# Edits to a minibinder against an archaeal response regulatory domain

The target was an archaeal response regulatory domain-containing protein.

Target sequence: MEHGCEERVYNFLLQDERVMPGRSQTLVAGTSDLFLQSRITELAVSLGVAAYFAADSAGLKRQVTPDTVLVVLDLSDPDYDPFEAARDMKGAWPSLQILGFFPHVKAELRTQGERAGVDVIVPNSKFLETLKKVLEQEVRPPE

Starting binder sequence: QLSEKEIRKIFLKLFKKLAKEGDIDPEDAEHFAALFKKAKTPEMYVSLLFLFIRFIRRLKRRRAREQQ

Co-folded model of the target and the binder:
């Protein structure tokens, strides 16, 4: 039922392509932190990218499409196993870029992310700067 | 038929109305208005709308708990 709400909103916005021309590349992030979701969305929108969020591995996989240029994982997230999610997504999409962030005092999360196939791993303090750089590398201008 | 300007105008009026009625704080209304002004594609509007819906749901749950 709530998934039908998402489709109705999408269909409303697409009812006439003259109203909203073009398509975005997407970012999918595994965090439920509302303030972090807002900061990620603001940065993504500034680069022409639509941001989507999930609370678990199933939600992450459901939202990845061929237009997805980046998956972002909070490696300290208590609500799902980010390392298992990374392995699963790399198995399904070997070329998909995954960016992970972690609290610097938990250095073991960097090693676990590397072993799980996370492509870029940074401490929390470098996350937004790194996200911008990675998105700029992965986003292609509309042609 | 709705243009990009008309869709944006609808959302900006909604945020202003919700703030005026006390449903959201004026600072939050300004924040979402600024985000929606940057949207240029349907996917960007959808991502911002989902963010706003999640914000509203969390705010209503918080207010319900505070009544106790």
């Amino acid at each position: 039922m709530e998934h039908g709400c998402e489709e109705r909103v999408y269909n409303f916005l697409l009812q006439d392509e003259r109203v909203m021309p073009g398509r975005s590349q997407t970012l999918v992030a595994g965090t439920s932190d509302l303030f972090l979701q807002s900061r990620i969305t603001e940065l993504a929108v500034s680069l022409g990218v639509a941001a989507y969020f999930a609370a678990d591995s199933a939600g992450l996989k459901r939202q990845v499409t061929p237009d997805t240029v980046l998956v972002v994982l909070d490696l300290s997230d208590p609500d799902y196993d980010p390392f298992e999610a990374a392995r699963d997504m790399k198995g399904a999409w070997p070329s998909l870029q995954i960016l992970g962030f972690f609290p610097h005092v938990k250095a073991e999360l960097r090693t676990q992310g590397e072993r799980a196939g996370v492509d870029v791993i940074v401490p929390n303090s470098k996350f937004l700067e790194t996200l911008k750089k990675v998105l700029e590398q992965e986003v292609r201008p509309p042609e | 038929q709705l243009s990009e300007k008309e869709i944006r105008k609808i959302f900006l009026k909604l945020f202003k109305k919700l703030a005026k009625e006390g449903d959201i704080d004026p600072e939050d209304a300004e924040h979402f208005a600024a985000l929606f002004k940057k949207a240029k594609t349907p996917e960007m509007y959808v991502s911002l709308l989902f963010l706003f819906i999640r914000f509203i749901r969390r705010l209503k749950r918080r207010r319900a708990r505070e009544q106790q």

All structures and effects reported here were computed by scoring predicted complexes, not measured.

## 1. Phe11→Tyr, Pro42→Lys, Phe50→Lys

Together, these edits increased predicted affinity, and the mutant became the incumbent. Tyr11, in the first helix, grazed target Leu13, where Phe11 had made no stable contact. In the third helix, Lys42 lost proline's packing against target Leu14 and Met20 and only brushed Met20, Pro21 and Gly22. Lys50 gave up target Glu6 and kept a slight touch on Tyr52. These mostly lighter contacts did not explain the gain, although new packing elsewhere, of binder Leu18 against target Cys5 and binder Leu49 against target Leu13, may have contributed.

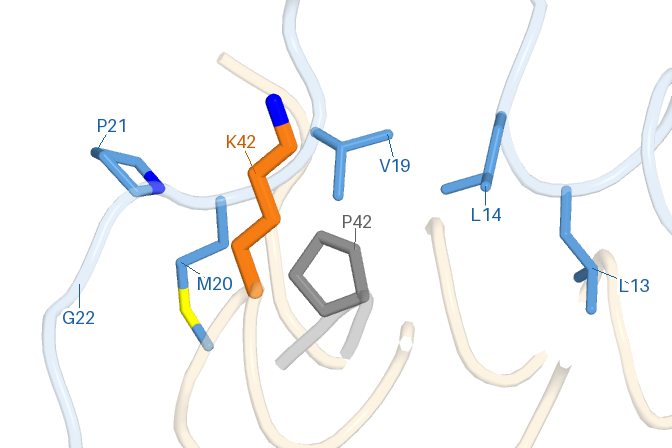
Pro42→Lys near target Leu14, Met20, Pro21 and Gly22, with the old side chain gray, the new one orange and target residues blue. Here and below, any dashes link polar atoms that lie close in one sampled model; only those that persist from model to model count as bonds in the text.

## 2. Leu35→Lys, Leu51→Lys, Ile53→Asn

Predicted affinity fell sharply, and the binder could not be placed reliably. In the incumbent, Leu35 of the second helix lay against target Glu42. In the third helix, Leu51 covered target Gln37, Ser38 and Thr41, and Ile53 met Glu6. Replacing these hydrophobic side chains with polar ones probably weakened the packing, but no single edit could be blamed.

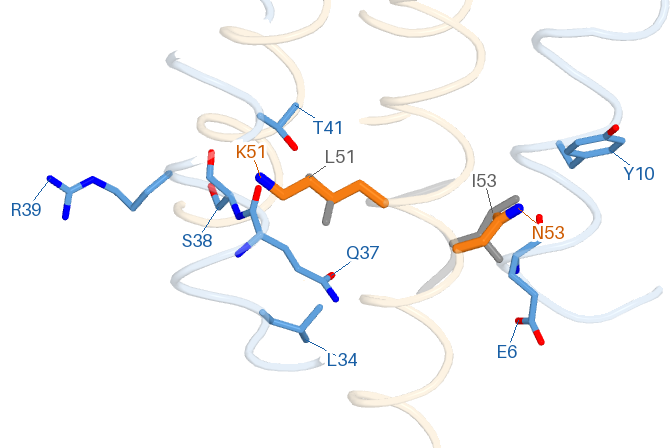
Ile53→Asn and Leu51→Lys laid onto the incumbent's pose, with target Glu6, Gln37, Ser38 and Thr41.

## 3. His31→Phe

This single edit had a large positive predicted effect, and the mutant became the incumbent. His31, in the second helix, had hydrogen-bonded to target Ser38, whereas Phe31 rested against both Ser38 and Glu42. Binder Leu35 also gained contact with target Val45, and binder Arg54 bonded to the backbone of target Ser32. Covering this stretch of target helix with a nonpolar ring appeared to be worth more than the histidine's hydrogen bond.

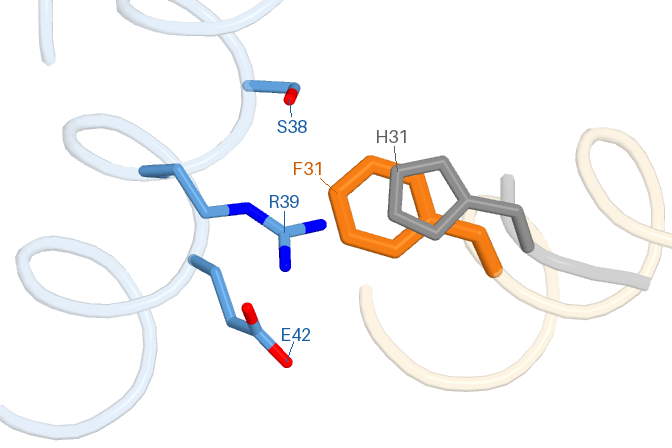
His31→Phe beside target Ser38, Arg39 and Glu42.

## 4. Ile10→Leu, Leu49→Ile, Arg58→Leu

The mutant was inferior by the score and was set aside. Leu10, in the first helix, lost isoleucine's contact with target Phe12. Ile49, in the third, retained target Leu13 but no longer reached Val9, while Leu58 met target Leu34 as arginine had. The exchanges at 10 and 49 preserved hydrophobicity and size, suggesting that side-chain shape mattered on this nonpolar surface.

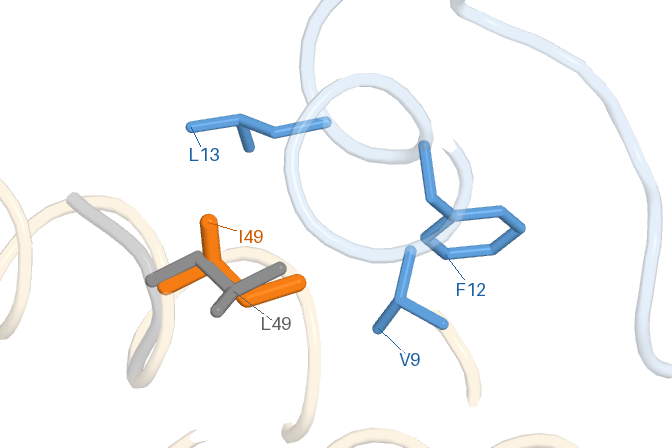
Leu49→Ile with target Val9, Phe12 and Leu13.

## 5. Asp23→Gly, Glu43→Asp, Arg54→Lys

Predicted affinity was essentially unchanged, so the incumbent stayed. Gly23, in a loop, lost contact with target Cys5. Asp43 kept the main-chain hydrogen bond to target Tyr52 and added contact with Arg23 and a bond to the Ser24 backbone. Lys54 preserved arginine's interactions with target Leu34 and Gln37 but dropped the bond to the Ser32 backbone. The gains and losses were either minor or offsetting.

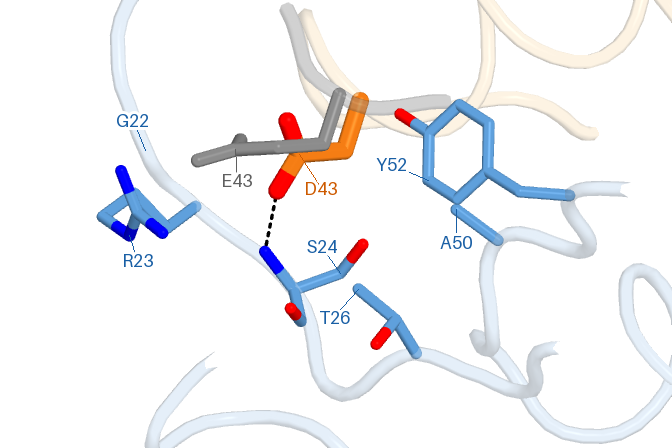
Glu43→Asp with target Arg23, Ser24 and Tyr52.

## 6. Leu2→Met, Ile10→Thr, Leu51→Gly

These edits were expected to reduce affinity greatly, and no dependable complex emerged. Leu2, near the N terminus, had only skimmed target Val19, while Ile10 had lain against Phe12. Glycine at 51 removed the side chain covering target Gln37, Ser38 and Thr41, and it also tends to destabilize helices. It was a plausible cause, though not an isolated one.

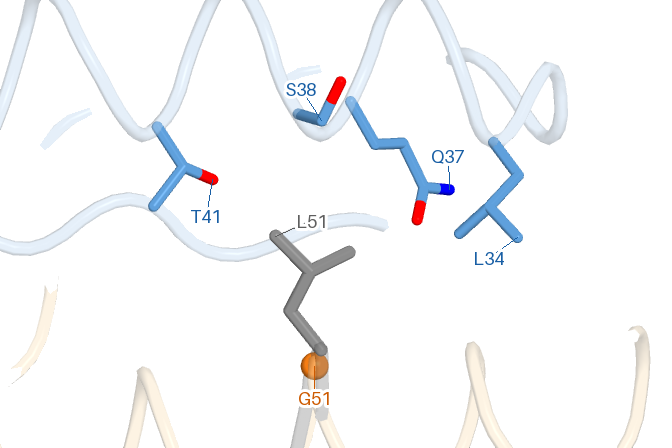
Leu51→Gly laid onto the incumbent's pose, with target Gln37, Ser38 and Thr41.

## 7. Gln1→Glu, Tyr11→His, Leu51→Lys

The predicted effect was strongly negative, with the binder's position left uncertain. Gln1 had made only glancing contact with target Asp16 and Val19. Tyr11 had rested on target Phe12 and bonded to the Leu13 backbone, which the shorter histidine might not reach. Lysine at 51 again put a charge where leucine had met the target helix around Thr41. Every mutant lacking Leu51 had fared badly, pointing to a need for nonpolar bulk there, although each carried other edits.

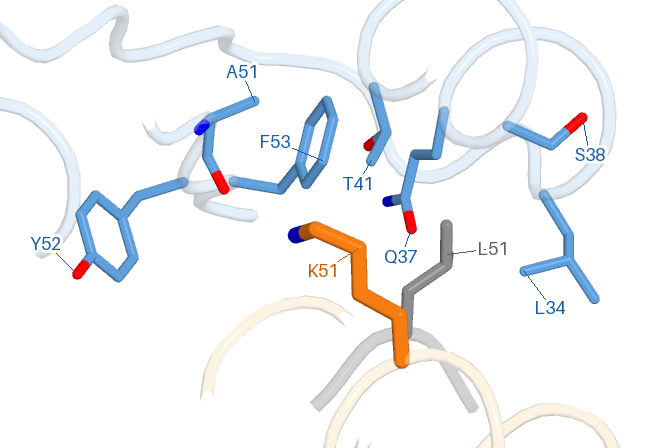
Leu51→Lys laid onto the incumbent's pose, with target Leu34, Gln37, Ser38 and Thr41.

## 8. Ile10→Lys, Ile53→Lys, Arg57→Asp

This mutant was superior by the score and became the incumbent. Lys10 maintained contact with target Phe12, presumably through its long aliphatic stem. In the third helix, Lys53 lay against target Glu6, whereas isoleucine had most recently met Val9. Asp57 lost arginine's salt bridge to Glu6 and found no lasting partner.

Elsewhere, binder Tyr11 gained packing and a hydrogen bond with target Asp16, binder Ile7 reached target Arg18, and binder Thr41 lost packing against the target's Gly22–Ser24 loop. Closer engagement of the first helix, or a positive charge beside Glu6, could have accounted for the improvement.

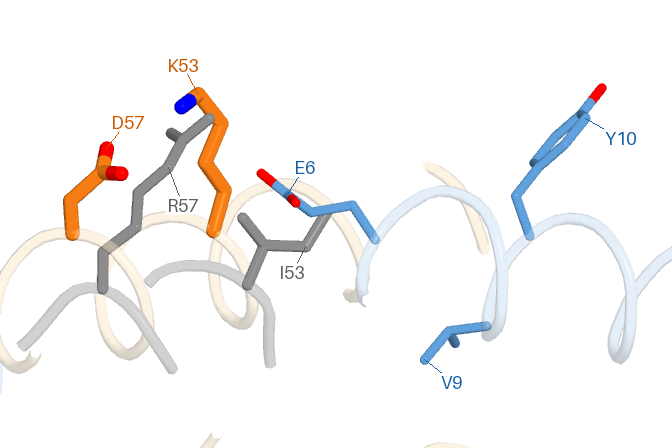
Ile53→Lys and Arg57→Asp near target Glu6, Val9 and Tyr10.

## 9. Glu43→Ala

The predicted effect was neutral, and the incumbent was retained. Near the start of the third helix, Glu43 had hydrogen-bonded to the backbone of target Ser24 and both bonded to and leaned against Tyr52. Ala43 kept only the main-chain bond to Tyr52. Binder Ser47 gained a bond to the backbone of target Ala51, while binder Lys40 and Lys42 lost main-chain bonds to target Met20. The glutamate side chain thus seemed dispensable, perhaps because its polar contacts did little more than replace bonds to water.

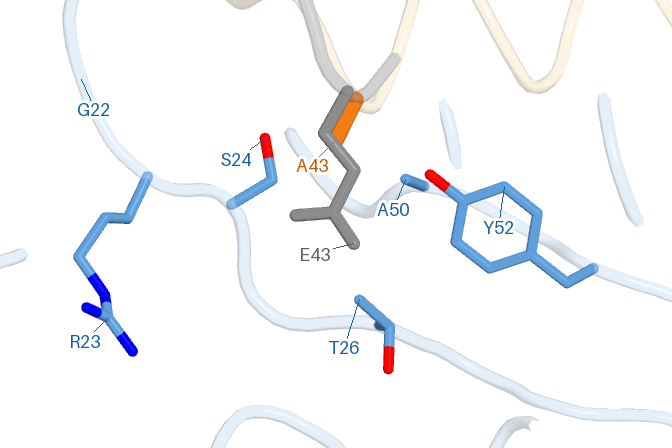
Glu43→Ala with target Ser24, Ala50 and Tyr52.

## 10. Gln1→Ser, Ile7→Leu, Arg54→Lys

The score showed no clear change, and the edits were not kept. Ser1 brushed target Glu17, where glutamine had lacked a stable partner. Leu7, in the first helix, kept target Arg18 and added Asp16. Lys54 again retained target Leu34 and Gln37 without bonding to the Ser32 backbone, suggesting that either long basic residue could serve.

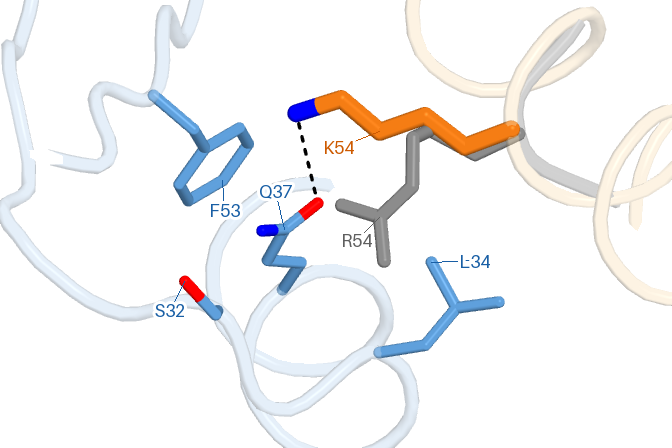
Arg54→Lys with target Ser32, Leu34 and Gln37.

## 11. Ser47→Ile, Leu49→Ile, Lys53→Asn

A steep decrease in predicted affinity followed these third-helix edits, and the binding mode became unclear. Ser47 had sat against Ala50 and Tyr52 of a target strand, where a branched isoleucine may have been too bulky. Leu49 had contacted target Val9, Tyr10 and Leu13, and Lys53 had contacted Glu6. Ile49 and Asn53 had each appeared in an earlier inferior mutant, so all three edits remained suspect.

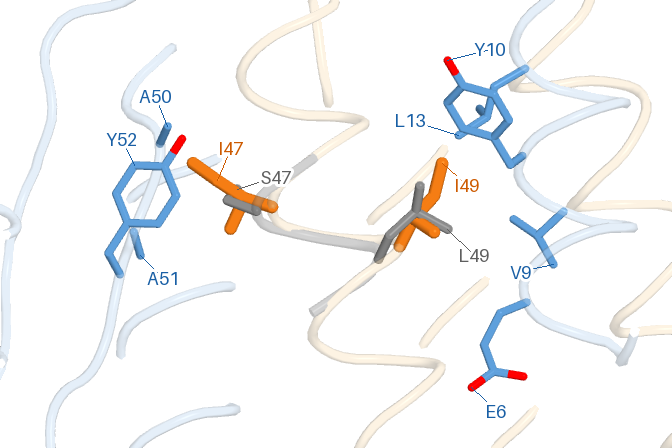
Ser47→Ile and Leu49→Ile laid onto the incumbent's pose, with target Val9, Tyr10, Leu13, Ala50 and Tyr52.

## 12. Phe31→Leu, Tyr45→Glu, Phe52→Ile

The mutant was far inferior by the score and yielded no trustworthy placement. Phe31 had covered target Ser38. In the third helix, Tyr45 had lain against target Leu13 and Val19 while hydrogen-bonding to Asp16, and Phe52 had spanned Cys5, Glu6 and Val9. Losing these rings probably left gaps, and Glu45 may also have been repelled by target Asp16.

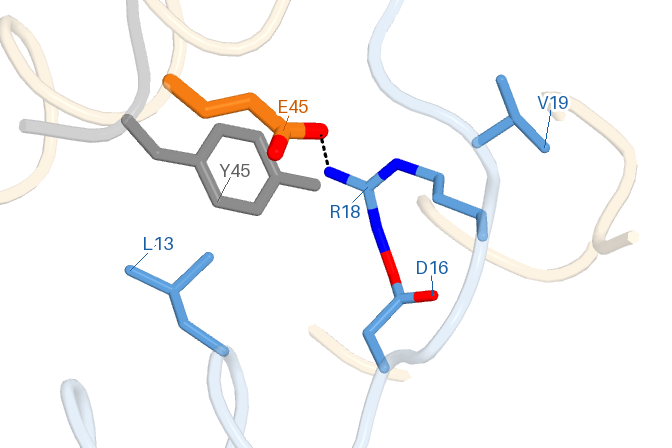
Tyr45→Glu with target Leu13, Asp16, Arg18 and Val19.

## 13. Phe31→Tyr, Leu49→Ser, Phe52→Glu

Predicted affinity decreased greatly, and the binder shifted on the target. Tyr31 kept contact with target Ser38 and added a bond to its backbone. Ser49 and Glu52, however, lost all stable contact with the target helix running from Cys5 to Leu13. Binder Tyr11 also lost its packing with target Phe12 and its bond to Asp16. Polar residues facing this largely hydrophobic patch were the likelier cause.

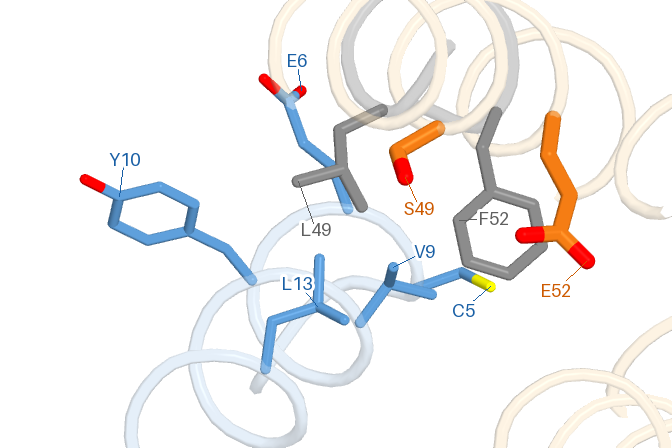
Leu49→Ser and Phe52→Glu with target Cys5, Glu6, Val9, Tyr10 and Leu13.

## 14. Leu18→Glu, Lys38→Phe, Met44→Glu

The combination was expected to reduce affinity severely, and it left the docking uncertain. Leu18, in the first helix, had contacted target Cys5 and Arg8, and Lys38, in the second, had met Val45. Met44, in the third, had nestled against target Val45, Gly48 and Ala50. Burying a carboxylate in that nonpolar site would probably be costly, though the other edits may have contributed.

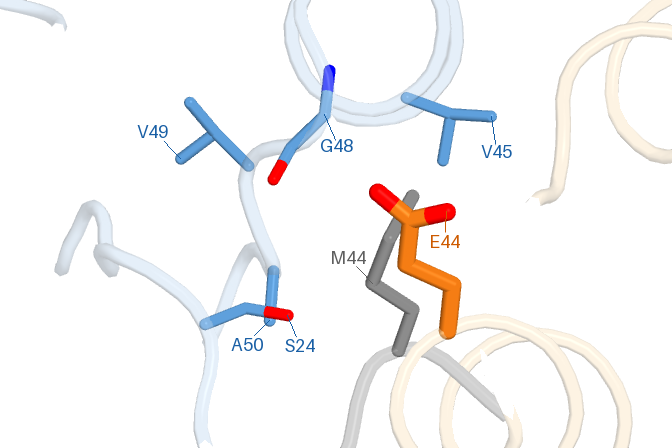
Met44→Glu laid onto the incumbent's pose, with target Val45, Gly48 and Ala50.

## 15. Met44→Tyr

On its own, this edit had a large negative predicted effect and left no reliable pose. The site formed by target Val45, Gly48 and Ala50 had accommodated a slender, flexible methionine. A rigid ring with a polar hydroxyl probably did not fit. Together with the glutamate mutant, this suggested that position 44 needed a narrow, nonpolar side chain.

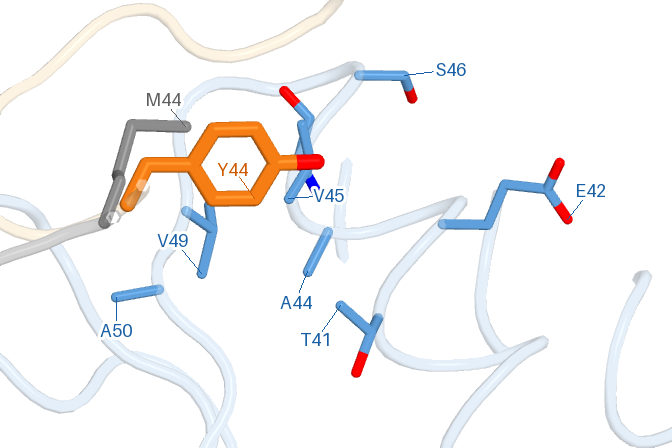
Met44→Tyr laid onto the incumbent's pose, with target Thr41, Val45, Val49 and Ala50.

## 16. Asp23→Gly, Tyr45→Thr, Phe55→Ile

The score placed this mutant far below the incumbent, and its pose moved. Gly23 lost contact with target Cys5 and a salt bridge to Arg8. Thr45 gave up tyrosine's interactions with target Leu13, Asp16 and Val19 and merely skimmed Met20. Ile55 made only light contact with target Leu34, which phenylalanine had covered, and with Ser38. Gly23 had been tolerated in mutant 5, albeit before that salt bridge appeared, so the lost rings seemed more likely to be responsible.

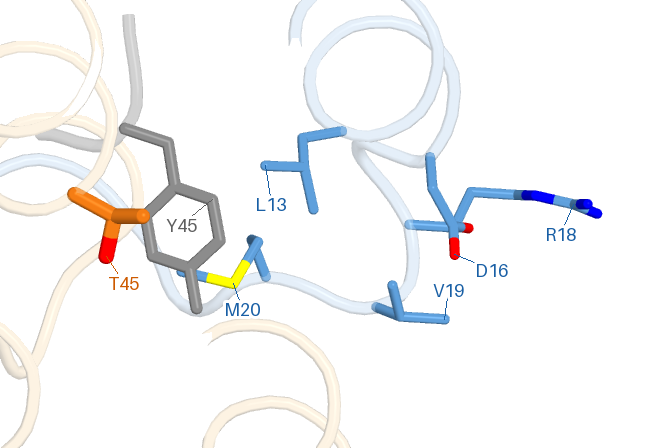
Tyr45→Thr with target Leu13, Asp16, Val19 and Met20.

## 17. Ile7→Val, Leu14→Gln, Leu48→Phe

Predicted affinity dropped markedly as the binder changed position. Val7 met target Met20 instead of Arg18, and Gln14 lost leucine's packing against Val9 and Phe12. Binder Lys10 and Tyr11 also left target Phe12. In the third helix, Phe48 kept target Val45 and added Thr41. The first helix may have lost a hydrophobic anchor, or the larger ring may have displaced the binder.

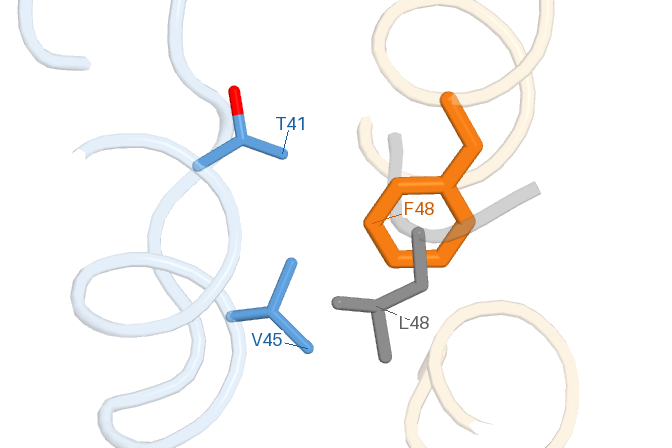
Leu48→Phe with target Thr41 and Val45.

## 18. Lys37→Met, Leu49→Met, Phe52→Tyr

Predicted affinity held roughly level, and the incumbent stood. Met37, in the second helix, kept the main-chain bond to target Arg18, which required no particular side chain. Met49 retained target Val9 and exchanged Tyr10 and Leu13 for Glu6. Tyr52 retained target Glu6 and Val9 but lost Cys5. A flexible hydrophobe at 49 and a ring at 52 apparently preserved enough of the packing.

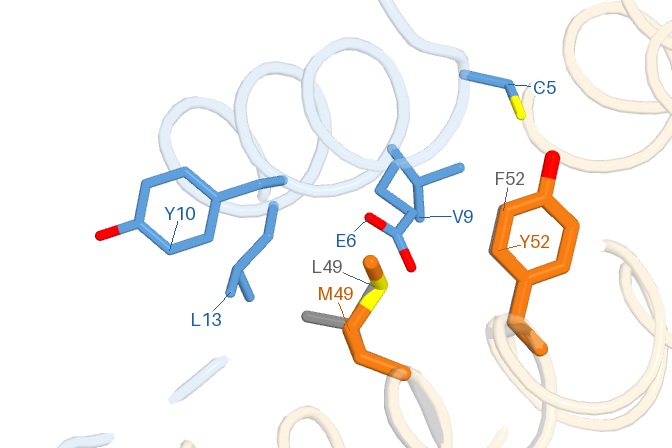
Leu49→Met and Phe52→Tyr with target Cys5, Glu6, Val9, Tyr10 and Leu13.

## Best design and target preferences

Mutant 8 was the best design, with a confidently modelled interface and a predicted affinity far above that of the start. It carried Ile10→Lys, Phe11→Tyr, His31→Phe, Pro42→Lys, Phe50→Lys, Ile53→Lys and Arg57→Asp.

Final binder sequence: QLSEKEIRKKYLKLFKKLAKEGDIDPEDAEFFAALFKKAKTKEMYVSLLKLFKRFIDRLKRRRAREQQ

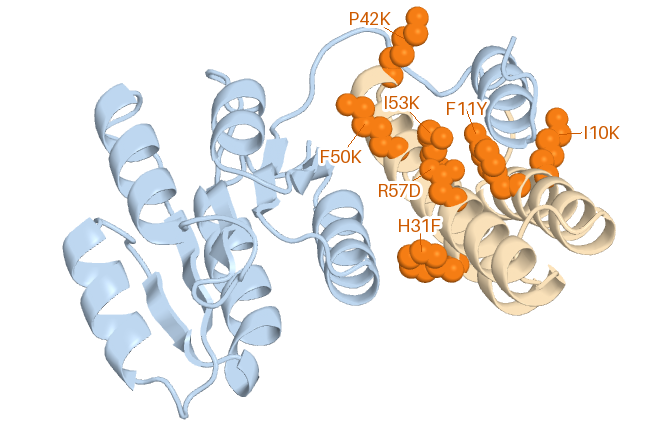
The final complex, with the target pale blue, the binder pale orange and side chains that differ from the start as orange spheres.

The predictions favored well-fitted nonpolar packing against two target helices. Single edits gave the firmest evidence: phenylalanine at binder position 31, over target Ser38, and methionine at 44, against target Val45, Gly48 and Ala50. Combined edits suggested keeping binder Leu51 by target Gln37 and Thr41, and binder Phe55 by target Leu34.

Along the target's Cys5–Leu13 helix, the predictions favored leucine at binder position 14, leucine or methionine at 49, and an aromatic ring at 52. Binder Tyr11 and Tyr45 suited the helix's end, combining packing with hydrogen bonds to target Asp16. Lysine worked at binder positions 10 and 53, and positions 1, 37, 43 and 54 tolerated the substitutions found in neutral mutants.

The predictions argued against a bulky ring at binder position 44 and, less directly, against charged or small polar residues at 44, 45, 49, 51 and 52, glycine at 51, and isoleucine at 47 or 49.